Student: The target is a phage integrase N-terminal SAM-like domain-containing protein from Actinomycetes: MFDAMLRGWRAQQESRGLKDETIDPRERLIRRFLDFANGYPWQWTLAHMDEWSASLTREKRLAPSTIRSYQGTVRLFTEFLIDARYGWGPACEEAFGAYPVAIAHEWNTLPHLQDYEGDPEARPFTREELQRCRRRINSPCSA

The starting nanobody is: EVQLVESGGGLVQAGGSLRLSCVASGITIGGDGMAWYRQPPGNERDWVATIVDLYTSYADSVKGRFTVSRDNAKNTLYLQMNSLEPEDTATYYCWDLSNLIWGQGTLVTVSS

Folding the sequences together gives this model.
Amino acid sequence: MFDAMLRGWRAQQESRGLKDETIDPRERLIRRFLDFANGYPWQWTLAHMDEWSASLTREKRLAPSTIRSYQGTVRLFTEFLIDARYGWGPACEEAFGAYPVAIAHEWNTLPHLQDYEGDPEARPFTREELQRCRRRINSPCSA
Amino acid sequence: EVQLVESGGGLVQAGGSLRLSCVASGITIGGDGMAWYRQPPGNERDWVATIVDLYTSYADSVKGRFTVSRDNAKNTLYLQMNSLEPEDTATYYCWDLSNLIWGQGTLVTVSS
Repeated sequence: MFDAMLRGWRAQQESRGLKDETIDPRERLIRRFLDFANGYPWQWTLAHMDEWSASLTREKRLAPSTIRSYQGTVRLFTEFLIDARYGWGPACEEAFGAYPVAIAHEWNTLPHLQDYEGDPEARPFTREELQRCRRRINSPCSA
Repeated sequence: EVQLVESGGGLVQAGGSLRLSCVASGITIGGDGMAWYRQPPGNERDWVATIVDLYTSYADSVKGRFTVSRDNAKNTLYLQMNSLEPEDTATYYCWDLSNLIWGQGTLVTVSS
């Protein structure tokens, strides 16, 4: 089942114009998270996410930008599974009594500290959100 | 080039049976999550059944009456529908969860 979910997520990323150079590392990261959580995606919890994030900071000595990228990858995968249009969430609920949940949030991931003046609006939601966020102060986003 | 094509729909009397087929071309479905959905006239598309590996699941409204299966050698997904009721009237679609592809649909009409 998990491999079939990853193929569906690959198809979603490809439909958005992403290439193997972006997709392949993301899949490898999700497989590592699966091993860390020792459970299926519909069993993942905030505790799994928090423990994994702490392990990245303590055990691997990764740069903050790399940790944010890894956390963002988990967020994107779980968002794909949650979205009822793709069918995985409803299938999990009917089969296992558990719908996948969001485990990565702004309050449990590294803050966005980069400059708000990012790339052109090729993806308006993401780029406009980055331009409006103030990652160096208490408010990550302002209207 | 990549297609899912449903067939086997038609008019059937209440209590009757139909077998729907979904033939895939341009992809191999054997390792994929596959599902059947149906859209009753004037309503939204509803989940019917899912098969992933050997695991199957069904909506409560069809449990015990419908059976999802696949034949990997024929690259085909099936839905066996027994004890059909007028409320089963809908256009039936197959869905590949691993490639994100819908079929074109096949109409099933159950008359009383």

Tutor: All the structures and binding effects here are computed, and none is measured.

Student: The first trial is Asp53Leu in the binder's CDR2, where the aspartate hydrogen-bonds to the backbone of target Met1. How does the variant bind compared with the start?

Tutor: It is predicted to bind far more weakly, and has no reliable pose. A leucine side chain cannot make that hydrogen bond, which may explain the loss. The start remains the working design.

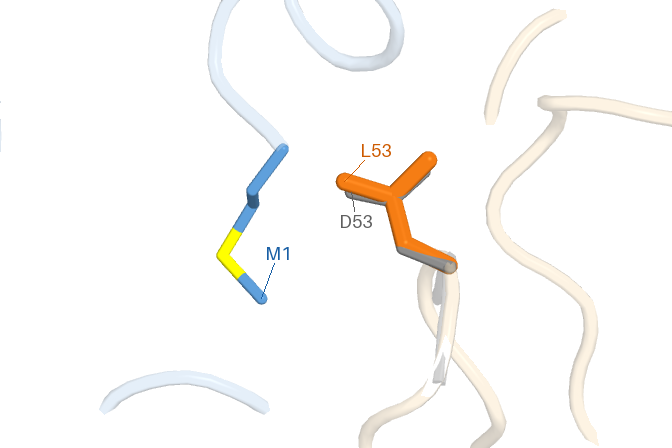
Asp53Leu overlaid on the earlier pose near target Met1, with the old side chain gray, the new one orange and the target blue. Only one of the repeated predictions is pictured each time, with dashes for its possible hydrogen bonds; the text counts only contacts that most of the models share.

Student: Binder Leu54, also in CDR2, has no consistent contact with the target. In what direction, if any, would Leu54Gly move binding?

Tutor: Upward, by prediction, so Gly54 joins the working design. Glycine makes no consistent contact either, so the contacts don't explain the gain. Its backbone freedom may let the loop turn more comfortably.

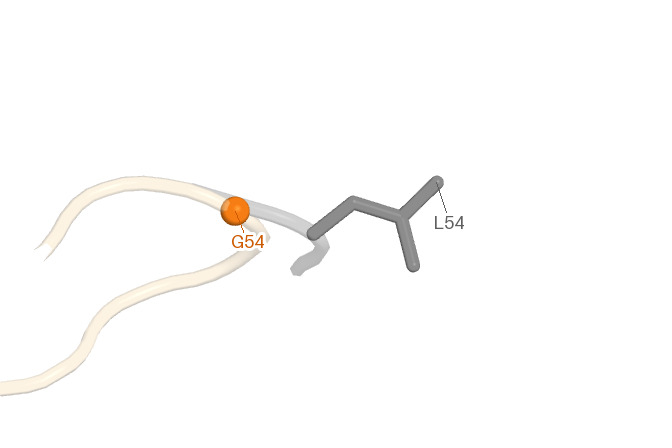
Leu54Gly, with no target residue near enough to draw.

Student: Binder Ser57 in CDR2 hydrogen-bonds to the backbone of target Ala91 and rests against Glu94. What's Ser57Asn likely to do?

Tutor: It is expected to diminish binding sharply, so serine stays. No dependable pose emerges. Asparagine can also hydrogen-bond, but its larger amide may not fit so close to the target's helix.

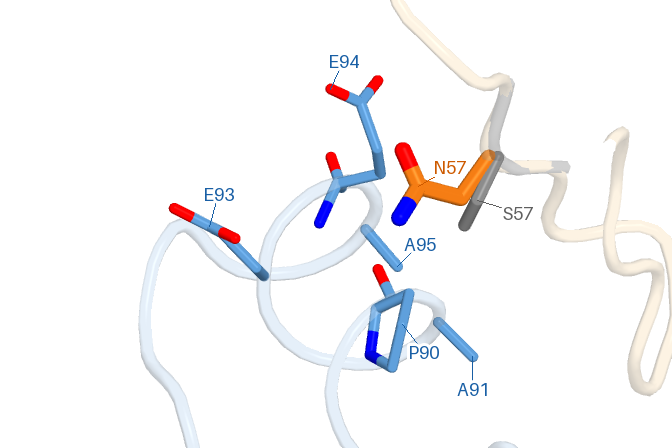
Ser57Asn overlaid on the earlier pose, near target Ala91 and Glu94.

Student: Binder Tyr55 in CDR2 lies against target Ala95 and Phe96. Is Tyr55Trp an improvement over the working design?

Tutor: No, it's a large predicted step backward and is dropped. The variant cannot be placed with confidence. Tryptophan's double ring may be too bulky for this nonpolar patch.

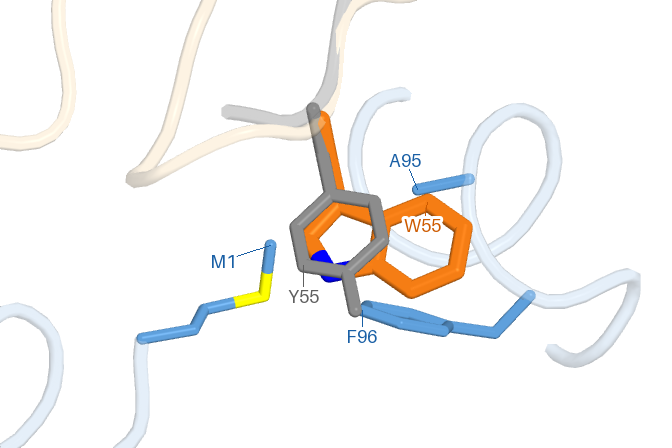
Tyr55Trp overlaid on the earlier pose, near target Met1, Ala95 and Phe96.

Student: Tyr55Ile replaces that same ring beside target Ala95 and Phe96. How does this variant compare?

Tutor: It is predicted to bind far more tightly, and the working design becomes Leu54Gly/Tyr55Ile. Isoleucine touches only target Phe96, but contacts appear elsewhere: binder Trp47 meets target Glu94, binder Ser57 settles against target Ala91, and the backbone of binder Tyr58 hydrogen-bonds to target Glu94. The compact side chain probably lets its neighbours sit closer to the helix.

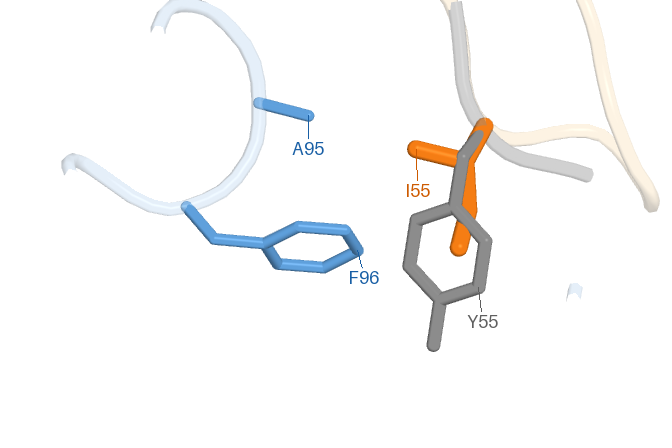
Tyr55Ile near target Ala95 and Phe96, with the old binder overlaid on the new pose.

Student: In CDR3, binder Leu97 sits against target Gly87 and Trp88. Which way, if any, would Leu97His move binding?

Tutor: Steeply downward in the prediction, so leucine is kept. The pose is uncertain, but a flat, polar ring is plausibly a poor substitute for a hydrophobic side chain beside the target's tryptophan.

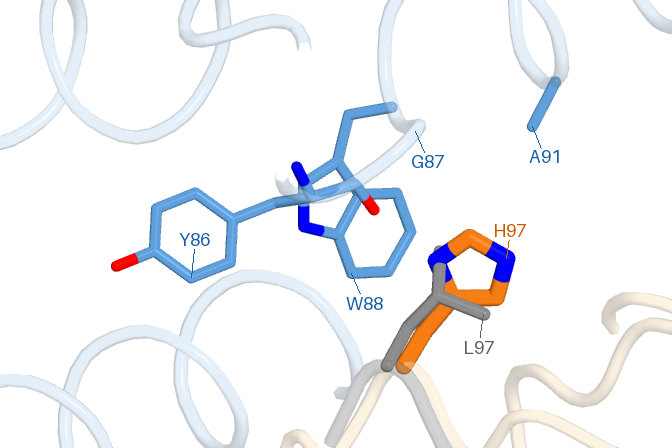
Leu97His near target Tyr86, Gly87, Trp88 and Ala91.

Student: Binder Gly33 in CDR1 only grazes target Ala4 and Trp88. What's the likely effect of Gly33Asp?

Tutor: Much weaker predicted binding, with no trustworthy pose, so glycine remains. Light contact need not mean spare room. Aspartate may crowd these nonpolar residues and bury a charge without a partner.

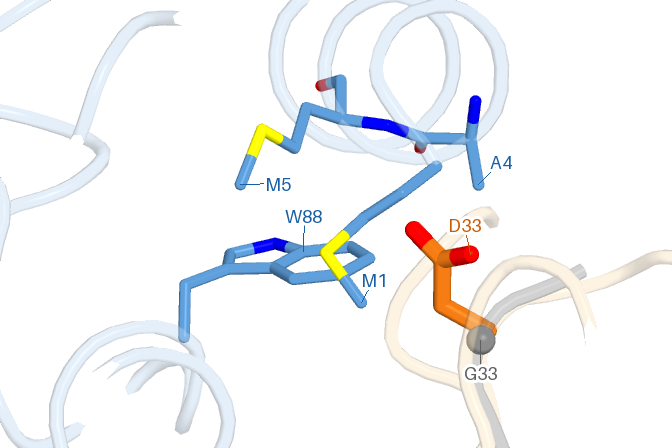
Gly33Asp overlaid on the earlier pose, near target Met1, Ala4, Met5 and Trp88.

Student: Binder Ser98 in CDR3 hydrogen-bonds to the backbone of target Ala4, and its own backbone bonds to that of target Gly8. Does Ser98Tyr improve on the working design?

Tutor: No, it is computed to be far worse and is set aside. The variant finds no convincing pose. Serine's short reach seems to suit a close approach to this helix, where a tyrosine ring could disrupt both bonds.

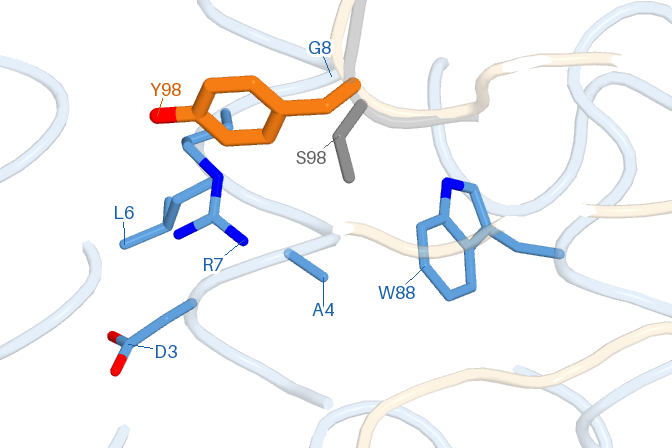
Ser98Tyr overlaid on the earlier pose, near target Ala4, Arg7, Gly8 and Trp88.

Student: Asp53Ile replaces the binder aspartate that bonds to the backbone of target Met1. How does this one bind?

Tutor: Far more weakly than the working design, by prediction, so Asp53 stays. As with leucine, the pose is unresolved. Two differently shaped hydrophobic replacements fare alike, which suggests that the polar bond matters.

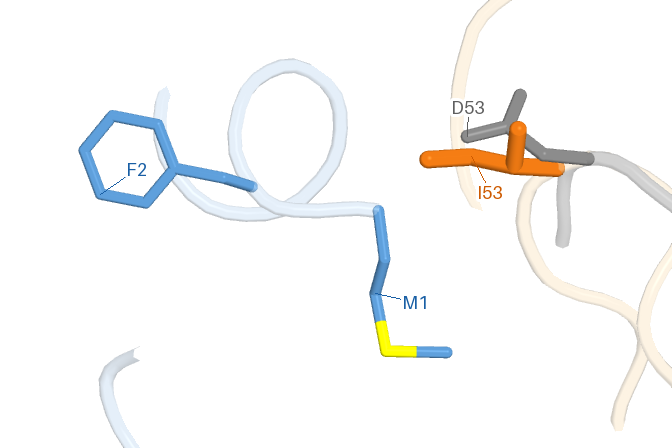
Asp53Ile overlaid on the earlier pose, near target Met1 and Phe2.

Student: Binder Thr50 in CDR2 touches target Ala91. In what direction, if any, would Thr50Met take binding?

Tutor: Far downward, as modelled, so threonine is retained. Methionine reaches target Trp88 instead, and the binder shifts. Its Trp47 leaves target Glu94 for Tyr86 and Gly87, its Ile55 leaves target Phe96 for Glu94, and its Gly31 loses a backbone hydrogen bond to target Arg7. The longer side chain seems to fit only by displacing the rest of the interface.

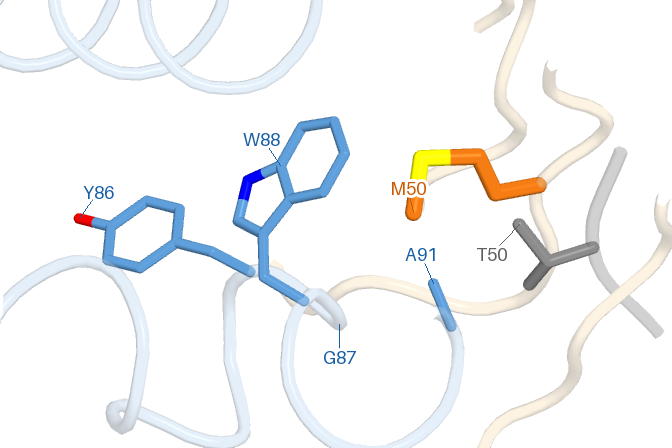
Thr50Met near target Tyr86, Gly87, Trp88 and Ala91.

Student: What's Gly33Tyr likely to do, where the binder's glycine brushes target Ala4 and Trp88?

Tutor: It is predicted to diminish binding greatly and is not kept. No clear pose results. With a neutral ring faring poorly just as aspartate does, lack of space is a simpler explanation than charge.

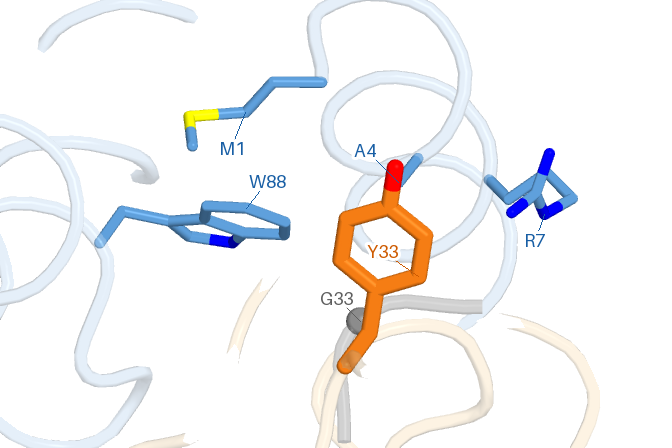
Gly33Tyr near target Met1, Ala4, Arg7 and Trp88.

Student: Binder Ile55 leans on target Phe96. Is Ile55Phe an improvement?

Tutor: No, the prediction is a long step backward, so isoleucine stays. Phenylalanine touches both target Ala95 and Phe96, as tyrosine does, but binder Ser57 loses its packing against target Ala91. All three aromatic residues trail isoleucine here, perhaps because a ring holds the neighbouring binder residues away from the helix.

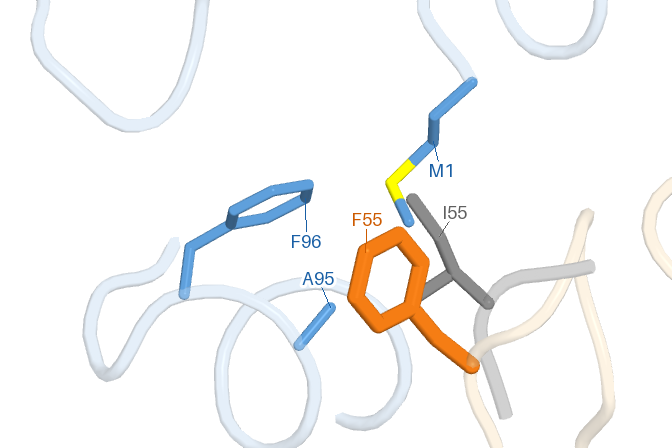
Ile55Phe near target Met1, Ala95 and Phe96.

Student: Leu97Thr changes the binder leucine lying against target Gly87 and Trp88. How does it compare with the working design?

Tutor: It is expected to bind much more weakly, so Leu97 remains. There is no reliable pose to inspect. Threonine is shorter and, like histidine, more polar, so both replacements point to a need for leucine's hydrophobic surface and shape.

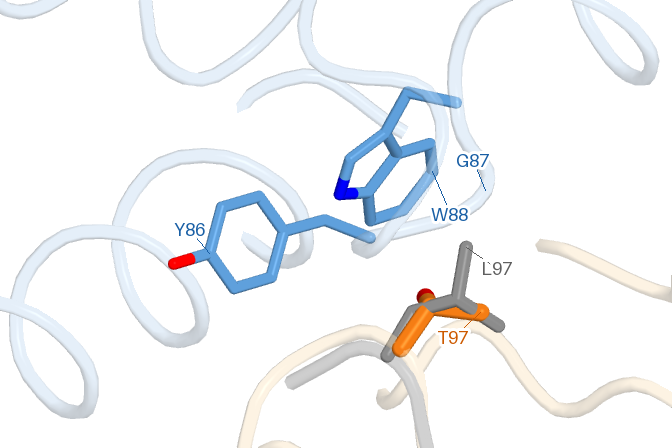
Leu97Thr overlaid on the earlier pose, near target Tyr86, Gly87 and Trp88.

Student: Binder Thr56 in CDR2 makes only glancing contact with target Glu94. Which way, if any, would Thr56Arg move binding?

Tutor: Predicted binding stays about where it is, and the working design keeps threonine. Arginine also just skims that glutamate. An opposite charge probably offers little unless it is held close to its partner.

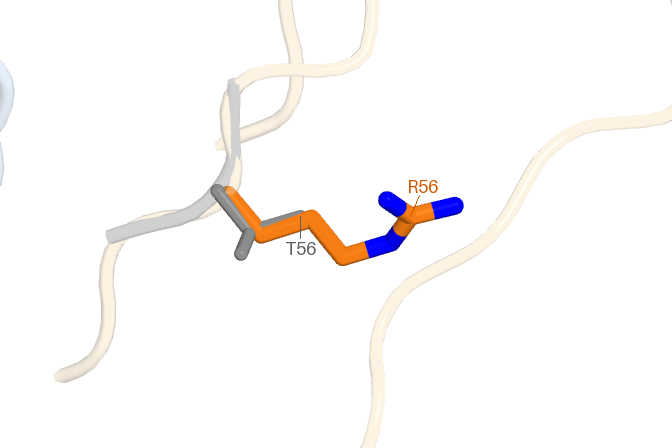
Thr56Arg, with no target residue near enough to draw.

Student: Binder Ser57 now nestles against target Ala91 and Glu94, still bonding to the alanine's backbone. What's Ser57His likely to do?

Tutor: It is predicted to weaken binding severely, so serine stays. The variant has no credible pose. Histidine and asparagine are both polar but larger than serine, suggesting that hydrogen bonding helps here only if the side chain is small.

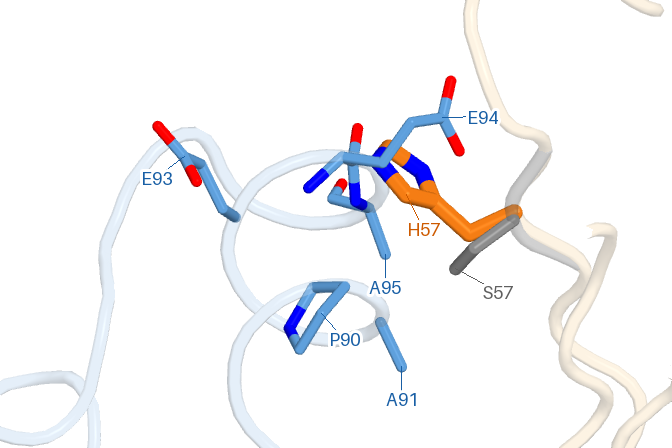
Ser57His overlaid on the earlier pose, near target Ala91 and Glu94.

Student: Which design is best overall?

Tutor: Leu54Gly/Tyr55Ile, which has a confidently modelled interface and is predicted to bind far better than the start. Its sequence is: EVQLVESGGGLVQAGGSLRLSCVASGITIGGDGMAWYRQPPGNERDWVATIVDGITSYADSVKGRFTVSRDNAKNTLYLQMNSLEPEDTATYYCWDLSNLIWGQGTLVTVSS

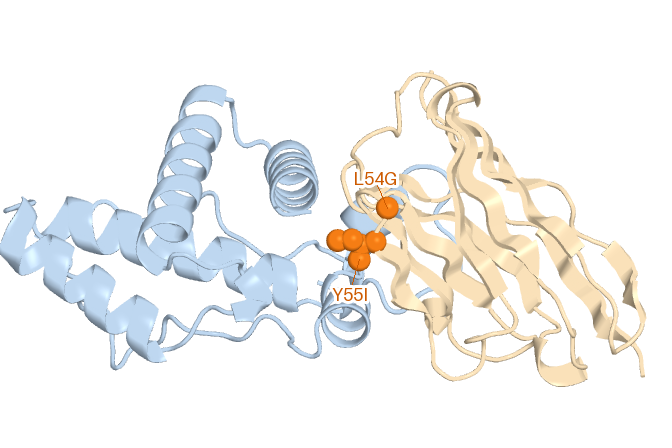
The whole final complex, with the target pale blue, the binder pale orange and the Leu54Gly/Tyr55Ile replacements as orange spheres.

Student: What does this target want from a binder?

Tutor: The predictions favor a close fit against its helices. In CDR1, Gly31 hydrogen-bonds through its backbone to target Arg7, and Asp32 forms a salt bridge with that arginine. Hydrophobic binder residues cover much of the site: Val52 and Leu97 meet target Trp88, Trp95 and Leu100 meet target Tyr86, and Trp47 spans target Pro90, Ala91 and Glu94. That glutamate also takes a backbone hydrogen bond from binder Tyr58 and a salt bridge from binder Lys63. Of these binder positions only 97 is varied, so the roles of the others rest on the modelled structure alone.

Among the residues compared, the predictions favor short polar side chains that reach the target's backbone at binder Asp53, Ser57 and Ser98, and aliphatic ones at Ile55 and Leu97. They also favor glycine at 33 and 54 and a compact threonine at 50, while 56 tolerates arginine without gain. They argue against aromatic rings at 55, hydrophobic replacements at 53, polar ones at 97, and added bulk at 33, 50, 57 or 98.